Biochemist: The target is a GFA family protein from Halomonas sp., possibly just one domain of it: MTESSTPQTAEGGCFCSAVRYRIIGPPLLSIICHCNTCRRTSSAPSVGWLTVNRGCFELLGDPLQQFTSSPGVERTFCAKCGSPITYVSTDDPDTVDITTLSLDHPELFPPSREMWLEHRVPWESSNKSLRQYPRDSSDGPYHGT

The starting design is a 63-residue minibinder: GVLANFPELMRRIRKGLTVEEVHRLEQQLKDEGMLETPLGKAILFRAQEQKALNRMARDHNDQ

Computed backbone of the complex, before any changes:
């Protein structure tokens, strides 16, 4: 694996600019998720997510509004314009997932994987150059054993 | 130390460490003077990456 070309810091925010944030250092993971929950909560065929350590994410503007999408999972969005911003889980308190397309320069954070392709809507193409998964990654347990 | 049974460590990392296990690994790397070395950083990053991947695969689809 070559050294990351990810910037030292990057900024992003919602459509209306009320929510702003900064991330520091290279992200742990960049993926595209096609799961049912991501599709419905963002009203999109898929969602790009960038995972960083919690201490590497900093809100700079207005606070985020949140809702529980399942036990222990909070998804956040801008209260004014609705842009989805983060996903956090009590199962991994060390990290936060950030919607990649809310970054000012999302082109700098290409995904390396697509996930939950079995839930992809039939008219949505997938990127065959990425590692592709019907459900979860082949390296992890499916349902938390 | 960490390198004494490196293949087994990497096997465990590839399966996914828990949050507590990652914290213990980080502390062990620090105690052994490896945390700031390129190898120690790579080991920790890979452990953190795999933990995040396993969580994403499980949590994003909450059906």
């Amino acid at each position: 694996m070559t050294e990351s070309s990810t910037p030292q810091t990057a900024e992003g925010g919602c459509f209306c600019s009320a929510v702003r944030y900064r991330i520091i250092g290279p992200p742990l993971l960049s993926i595209i998720c096609h799961c049912n929950t991501c599709r419905r909560t963002s009203s999109a065929p898929s969602v790009g997510w960038l995972t960083v350590n919690r201490g590497c994410f900093e809100l700079l503007g207005d606070p985020l509004q949140q809702f529980t999408s399942s036990p222990g999972v909070e998804r956040t969005f801008c209260a004014k314009c609705g842009s989805p911003i983060t996903y956090v889980s009590t199962d991994d308190p060390d990290t936060v997932d950030i919607t990649t397309l809310s970054l000012d320069h999302p082109e700098l954070f290409p995904p390396s994987r697509e996930m939950w392709l079995e839930h992809r809507v039939p008219w949505e193409s997938s990127n065959k150059s990425l590692r592709q998964y019907p459900r979860d990654s082949s390296d992890g347990p499916y349902h938390g054993t | 130390g960490v390198l004494a049974n490196f293949p087994e460590l990497m096997r465990r990392i590839r399966k996914g460490l828990t949050v507590e296990e990652v914290h213990r690994l980080e502390q062990q790397l620090k105690d052994e003077g490896m945390l700031e070395t390129p190898l120690g950083k790579a080991i920790l990053f890979r452990a953190q990456e795999q933990k995040a991947l396993n969580r994403m695969a499980r949590d994003h689809n909450d059906q």

How does it sit?

Structural biologist: The structures and binding outcomes here all come from computation, not measurement. The binder mainly uses its third helix and the tail that follows. The helix lies against target Leu28, Leu29 and an acidic loop carrying Asp92 and Asp94. The tail runs past target Trp116 and sets its His60 among target Cys33, Cys38, Trp49 and Tyr87.

Biochemist: The first mutant has V19Y, N54I, H60S and N61F. Val19 and Asn54 only graze the target, His60 occupies that pocket, and Asn61 rests on target Cys35 and Trp116. Which way does binding move?

Structural biologist: Downward, in the prediction, so the starting design remains the current lead. No reliable pose emerges. Serine may leave the pocket underfilled, but any of the edits could be responsible.

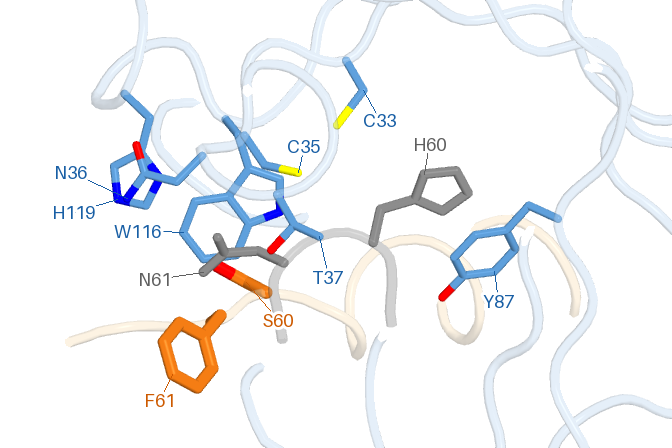
H60S and N61F near target Cys33, Tyr87 and Trp116, with the mutant laid onto the earlier pose; old side chains are gray, new ones orange and target residues blue. Throughout, dashed lines are the polar contacts of just the one model drawn; the text counts only contacts that most of the models share.

Biochemist: Take K51Y, R55Q and Q63R. Lys51 forms salt bridges with target Asp92 and Asp94, Arg55 with Asp92 and Asp97, and Gln63 hardly makes contact. Better or worse than the current lead?

Structural biologist: Far worse, as modelled, and without a dependable pose. Removing positive charges beside an acidic patch is a plausible cause.

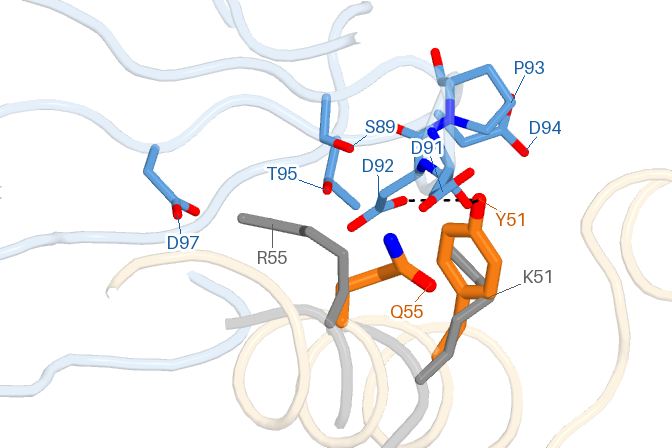
R55Q and K51Y beside target Asp92, Asp94 and Asp97.

Biochemist: N61S alone shortens the side chain on target Cys35 and Trp116. How well does that bind?

Structural biologist: Probably about as well as before, by prediction, and it isn't kept. Ser61 still touches Trp116 but leaves Cys35. Some neighbouring backbone hydrogen bonds go, while binder Gln63 reaches target Thr37. Asparagine seems dispensable here.

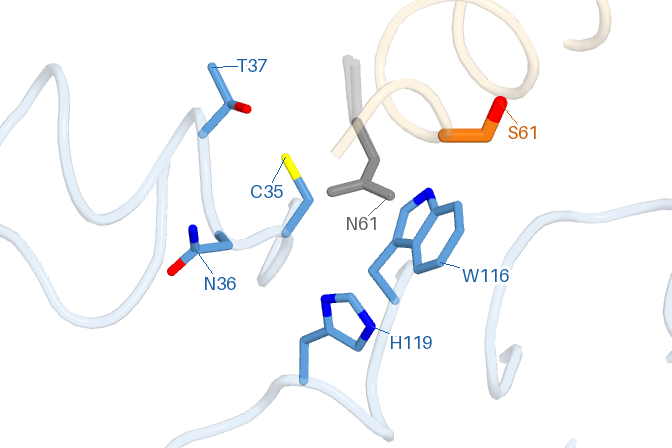
N61S beside target Cys35 and Trp116.

Biochemist: What about D59R? Asp59 hydrogen-bonds to target Tyr87 and Ser89 and sits close to Asp91. Where does binding go?

Structural biologist: Predicted binding goes up, and this becomes the current lead. Arg59 forms a salt bridge with target Asp91. Turning repulsion into attraction likely outweighs the loss of the old hydrogen bonds.

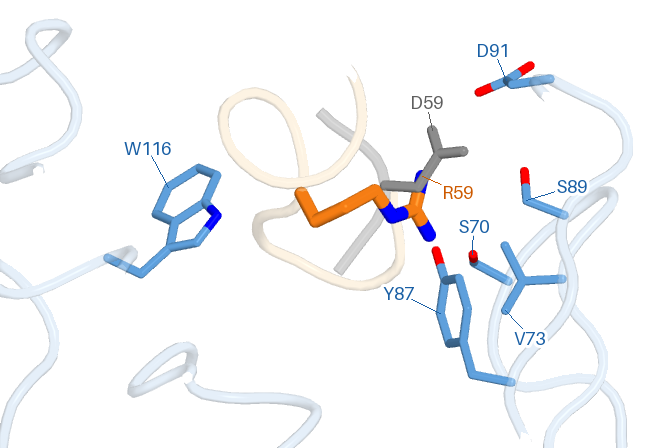
D59R near target Tyr87, Ser89 and Asp91.

Biochemist: Now A52M, R55K, M56I and D62N. Ala52 brushes target Leu29, Arg55 pairs with Asp92 and Asp97, Met56 lies on Leu29, Ile31 and Trp49, and Asp62 meets Thr37 and Ser70. Would this bind better or worse?

Structural biologist: Far worse, the prediction says, with no trustworthy pose. Lysine keeps the charge and isoleucine the hydrophobicity, so reach and shape may matter, though no edit is isolated.

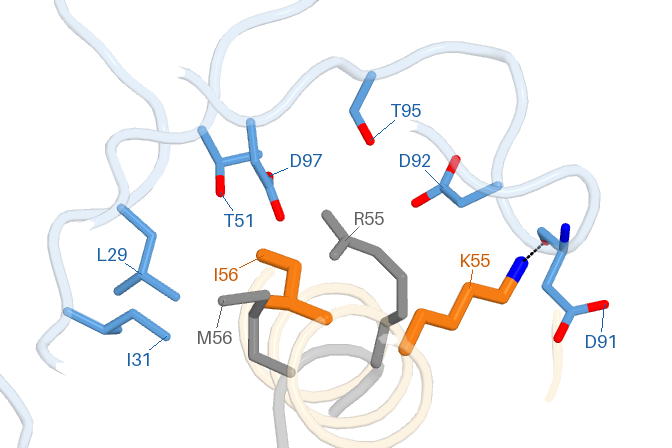
R55K and M56I near target Leu29, Ile31, Asp92 and Asp97.

Biochemist: Consider V19T, Q48R and A57G. Val19 touches target Pro93, Gln48 contacts Leu28 and hydrogen-bonds to Asn53, and Ala57 now only skims Met115 and Trp116. How does it fare?

Structural biologist: It is expected to bind better, and all three edits enter the current lead. Thr19 makes little contact, Arg48 lies along target Leu28 and Asn53, and the Gly57 backbone hydrogen-bonds to Trp116. Binder Asn54 and Met56 also gain contacts with target Ser137 and Arg113, respectively. Glycine may let the tail settle, but the credit belongs to the group.

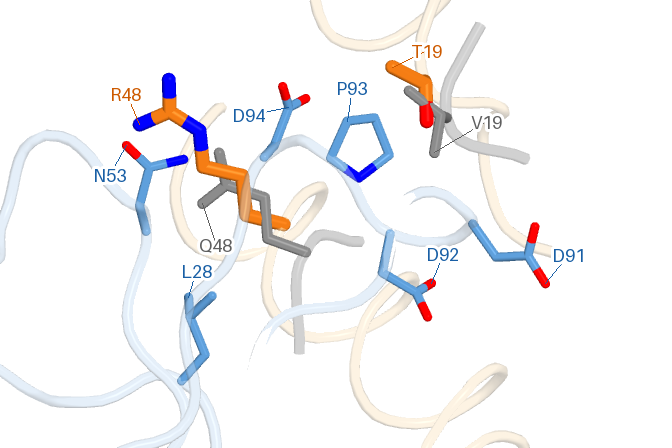
Q48R and V19T near target Leu28, Asn53 and Pro93.

Biochemist: Next come R59W, H60N and Q63N. Arg59 pairs with target Asp91 and reaches Pro71 and Val73, His60 sits in its pocket bonded to Asp97, and Gln63 grazes Thr37. Which direction?

Structural biologist: Sharply downward in the model, and the pose shifts. Trp59 takes over the contacts with target Cys38, Trp49 and Tyr87, while Asn60 and Asn63 bond to Thr37. A ring still occupies the pocket, but losing the Asp91 salt bridge and displacing the tail probably cost more.

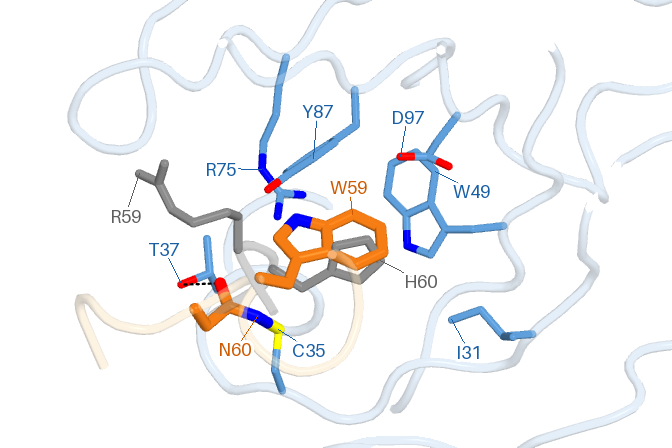
R59W and H60N near target Thr37, Trp49 and Tyr87.

Biochemist: Suppose we combine H23M, R48A, L53K and N54F. His23 hydrogen-bonds to target Asp94, Arg48 covers Leu28 and Asn53, Leu53 touches Arg113, and the Asn54 backbone bonds to Ser137. Better or worse?

Structural biologist: Computed binding is far worse. Met23 has no steady partner, Ala48 loses target Asn53, and Lys53 brings positive charge close to Arg113, while Phe54 keeps the backbone bond. The lost contacts and the repulsion could both contribute.

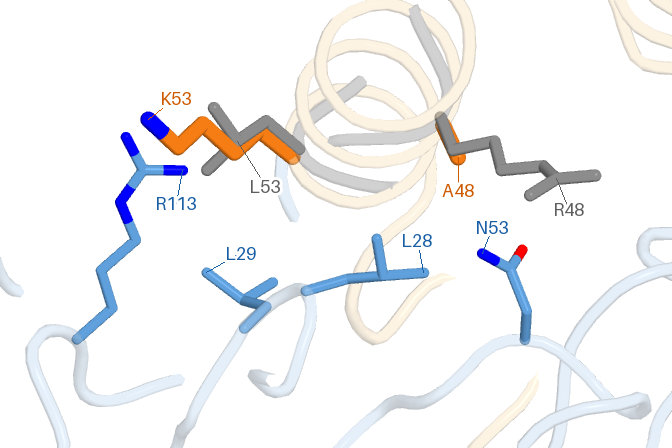
L53K and R48A near target Leu28, Asn53 and Arg113.

Biochemist: And R59S, N61D and D62F? Arg59 holds target Asp91, Asn61 touches Cys35, Trp116 and Thr37, and Asp62 bonds to Thr37 and Ser70. How well does this one bind?

Structural biologist: Much less well, by prediction. Ser59 bonds to target Tyr87 but has no salt bridge, and Phe62 loses Ser70. Asp61 gains a hydrogen bond to His119, which apparently cannot compensate.

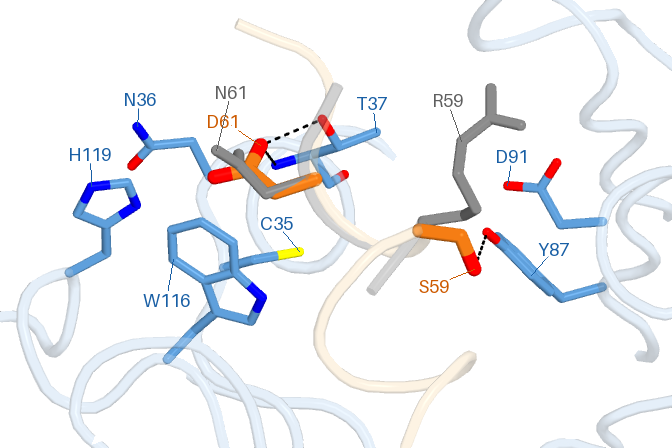
R59S and N61D near target Tyr87, Asp91 and His119.

Biochemist: H60Y alone changes the ring among target Cys33, Cys38, Trp49 and Tyr87. Which way does that push binding?

Structural biologist: Steeply down, as modelled, so it is set aside. Tyr60 keeps the same partners, including target Arg75 and Asp97, while binder Arg59 loses Pro71 and Val73. The larger ring may disturb its neighbour, but the contacts hardly explain so large a drop.

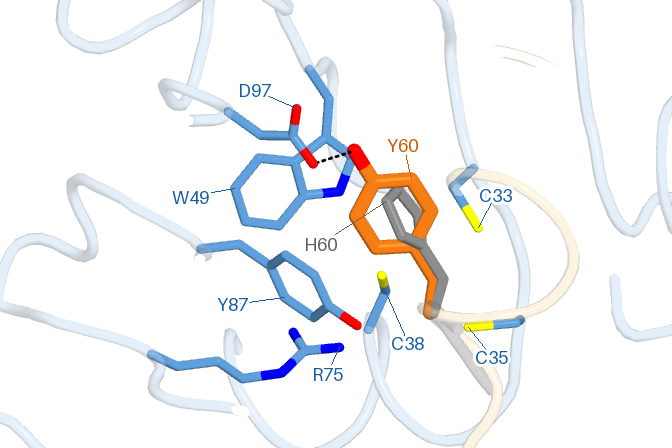
H60Y among target Cys33, Cys38, Trp49 and Tyr87.

Biochemist: T18S, T19V, R48Q and G57A undo three earlier edits and add another. Thr18 has no steady contact, Thr19 grazes target Pro93, Arg48 covers Leu28 and Asn53, and Gly57 bonds to Trp116. Better or worse than the current lead?

Structural biologist: Predicted to be worse. Ser18 stays clear, Val19 touches target Pro93, and Gln48 loses Asn53. Ala57 keeps the Trp116 bond and touches Asp136, so that bond doesn't require glycine. The binder's contacts from Asn54 to Ser137 and Met56 to Arg113 vanish, suggesting the earlier trio helps seat this stretch.

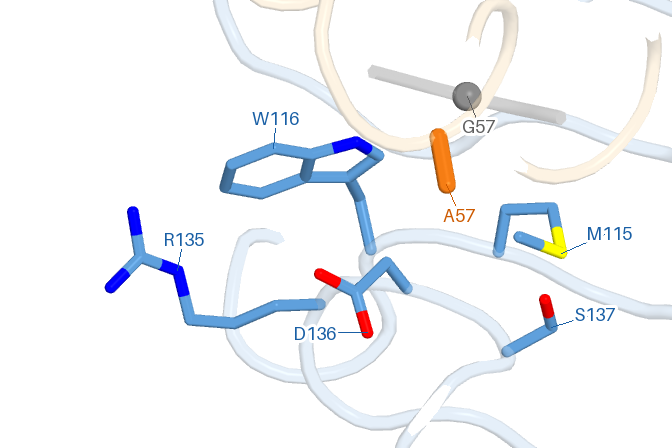
G57A beside target Trp116 and Asp136.

Biochemist: Here is H60Y with L3M, F45H and E49Q. Leu3 has no steady contact, Phe45 lies on target Pro26, Pro27 and Leu28, Glu49 touches Leu28, and His60 is in its pocket. How well does it bind?

Structural biologist: Better than before, the model predicts, and this is the new current lead. Met3 stays clear, His45 keeps target Pro26 and Leu28, and Gln49 adds a hydrogen bond to the Leu28 backbone. Tyr60 now also packs against Ile31 and Asp97. Since tyrosine alone fares badly, its companions may help it seat, or may supply the gain themselves.

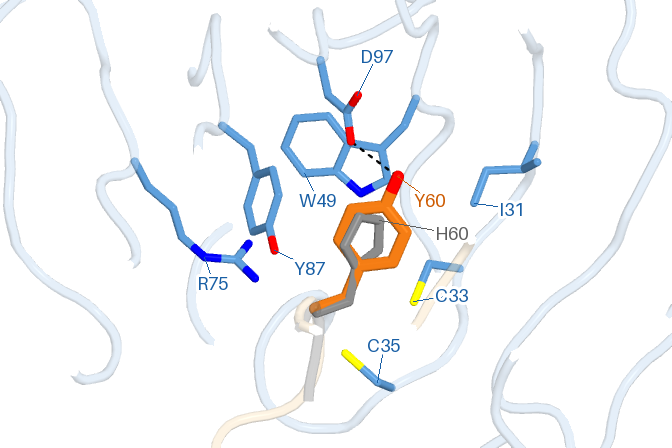
H60Y near target Ile31, Trp49, Tyr87 and Asp97.

Biochemist: Then R55Y, Y60H and N61D. Arg55 pairs with target Asp92, Tyr60 fills the pocket, and Asn61 bonds to Thr37. Up, down or flat?

Structural biologist: Down, in the prediction. Tyr55 touches target Asp92 without a salt bridge, His60 loses Ile31 but gains Met115, and Asp61 trades Thr37 for Asn36 and His119. The missing charge pair may matter, so this doesn't settle histidine against tyrosine.

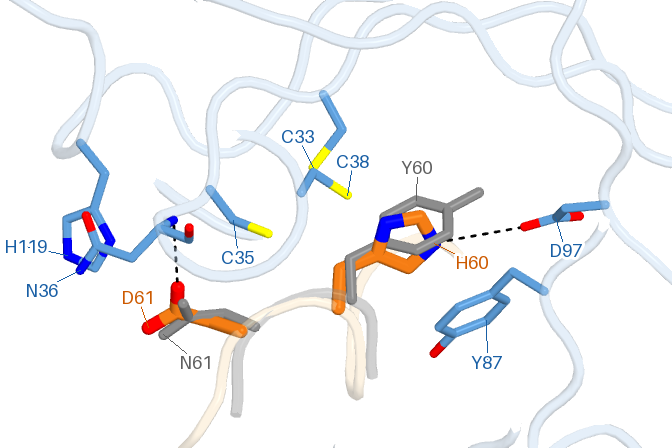
Y60H and N61D near target Asn36, Tyr87 and His119.

Biochemist: Take H45F, G57A, Y60P and N61D. His45 rests on target Pro26 and Leu28, Gly57 bonds to Trp116, Tyr60 holds the pocket, and Asn61 meets Cys35, Thr37 and Trp116. Would that be better or worse?

Structural biologist: Far worse, as computed, with a shifted pose. Phe45 lies on target Pro27 and Leu28, Ala57 loses Trp116, and Asp61 pairs with Arg75. Pro60 touches only Val73, and its departure from the pocket probably unseats the tail.

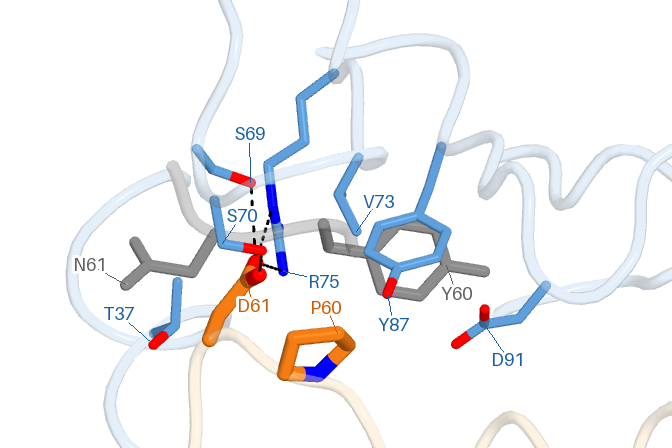
Y60P and N61D near target Thr37, Val73 and Arg75, with the old binder laid onto the new pose.

Biochemist: What of H45Y, R48L and M56N? His45 touches target Pro26 and Leu28, Arg48 bonds to Asn53, and Met56 nestles among Leu29, Arg113, Met115, Tyr133 and Ser137. How well does it bind?

Structural biologist: Much less well is the prediction. Tyr45 adds a bond to the backbone of target Pro27, but Leu48 loses Asn53, and Asn56 retains only Leu29 and the backbone bond to Ser137. A short polar side chain likely cannot replace methionine's broad packing.

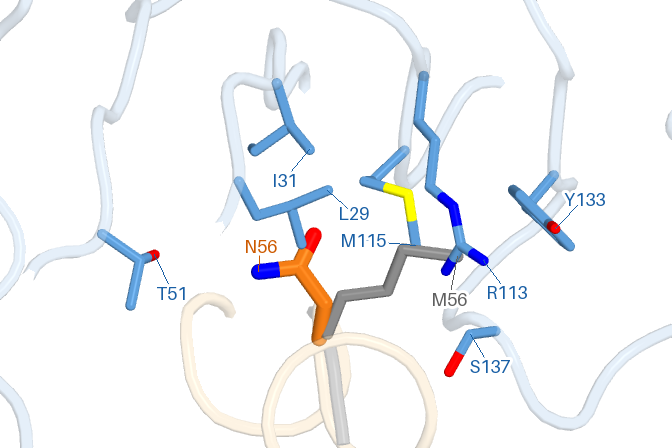
M56N near target Leu29, Arg113, Met115 and Tyr133.

Biochemist: And R48K, A52G and N61E? Arg48 contacts target Leu28 and Asn53, Ala52 brushes Leu28 and Leu29, and Asn61 meets Cys35, Thr37 and Trp116. Where does binding move?

Structural biologist: Far downward in the model, and no convincing pose remains to explain it. Glycine can destabilise a helix, and the other edits may disturb polar contacts, but that is conjecture.

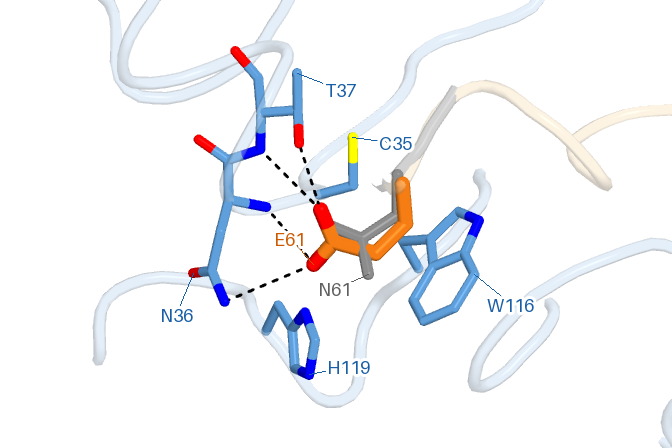
N61E near target Cys35, Thr37 and Trp116.

Biochemist: Which design is best overall?

Structural biologist: The current lead, carrying L3M, V19T, F45H, Q48R, E49Q, A57G, D59R and H60Y. It has a confidently modelled interface and is predicted to bind far better than the start.

Its sequence is: GVMANFPELMRRIRKGLTTEEVHRLEQQLKDEGMLETPLGKAILHRARQQKALNRMGRRYNDQ

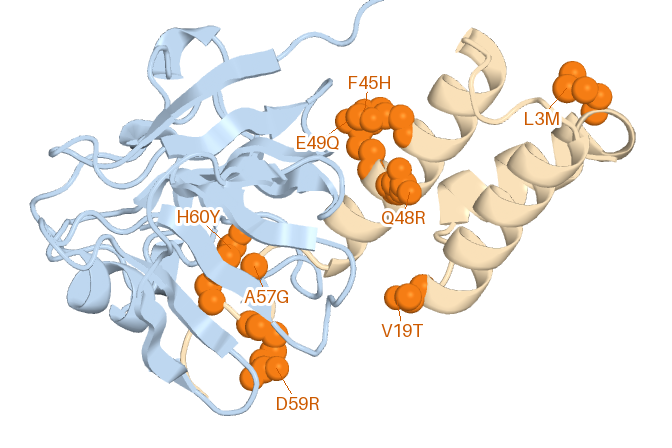
The whole final complex, with the target pale blue, the binder pale orange and side chains that differ from the start as orange spheres.

Biochemist: So what does this target want from a binder?

Structural biologist: The predictions favor positive charge facing its acidic loop: Arg59 against target Asp91, the only gain traced to a single edit, and Arg55 against Asp92, with His23 bonding to Asp94. They favor a ring at binder position 60, in the pocket lined by target Trp49 and Tyr87, with tyrosine succeeding only alongside other edits. Met56 supplies long, flexible hydrophobic packing, and Gly57 lies backbone-first against target Trp116. Around target Leu28, the best design uses His45, Arg48 and Gln49, which combine packing with polar groups. Binder position 61 tolerates asparagine or serine.

They disfavor an acid beside target Asp91. Less certainly, since these edits come in groups, they argue against a positive charge beside target Arg113, small residues or proline at binder position 60, and replacing Arg55 or Met56, even with similar side chains.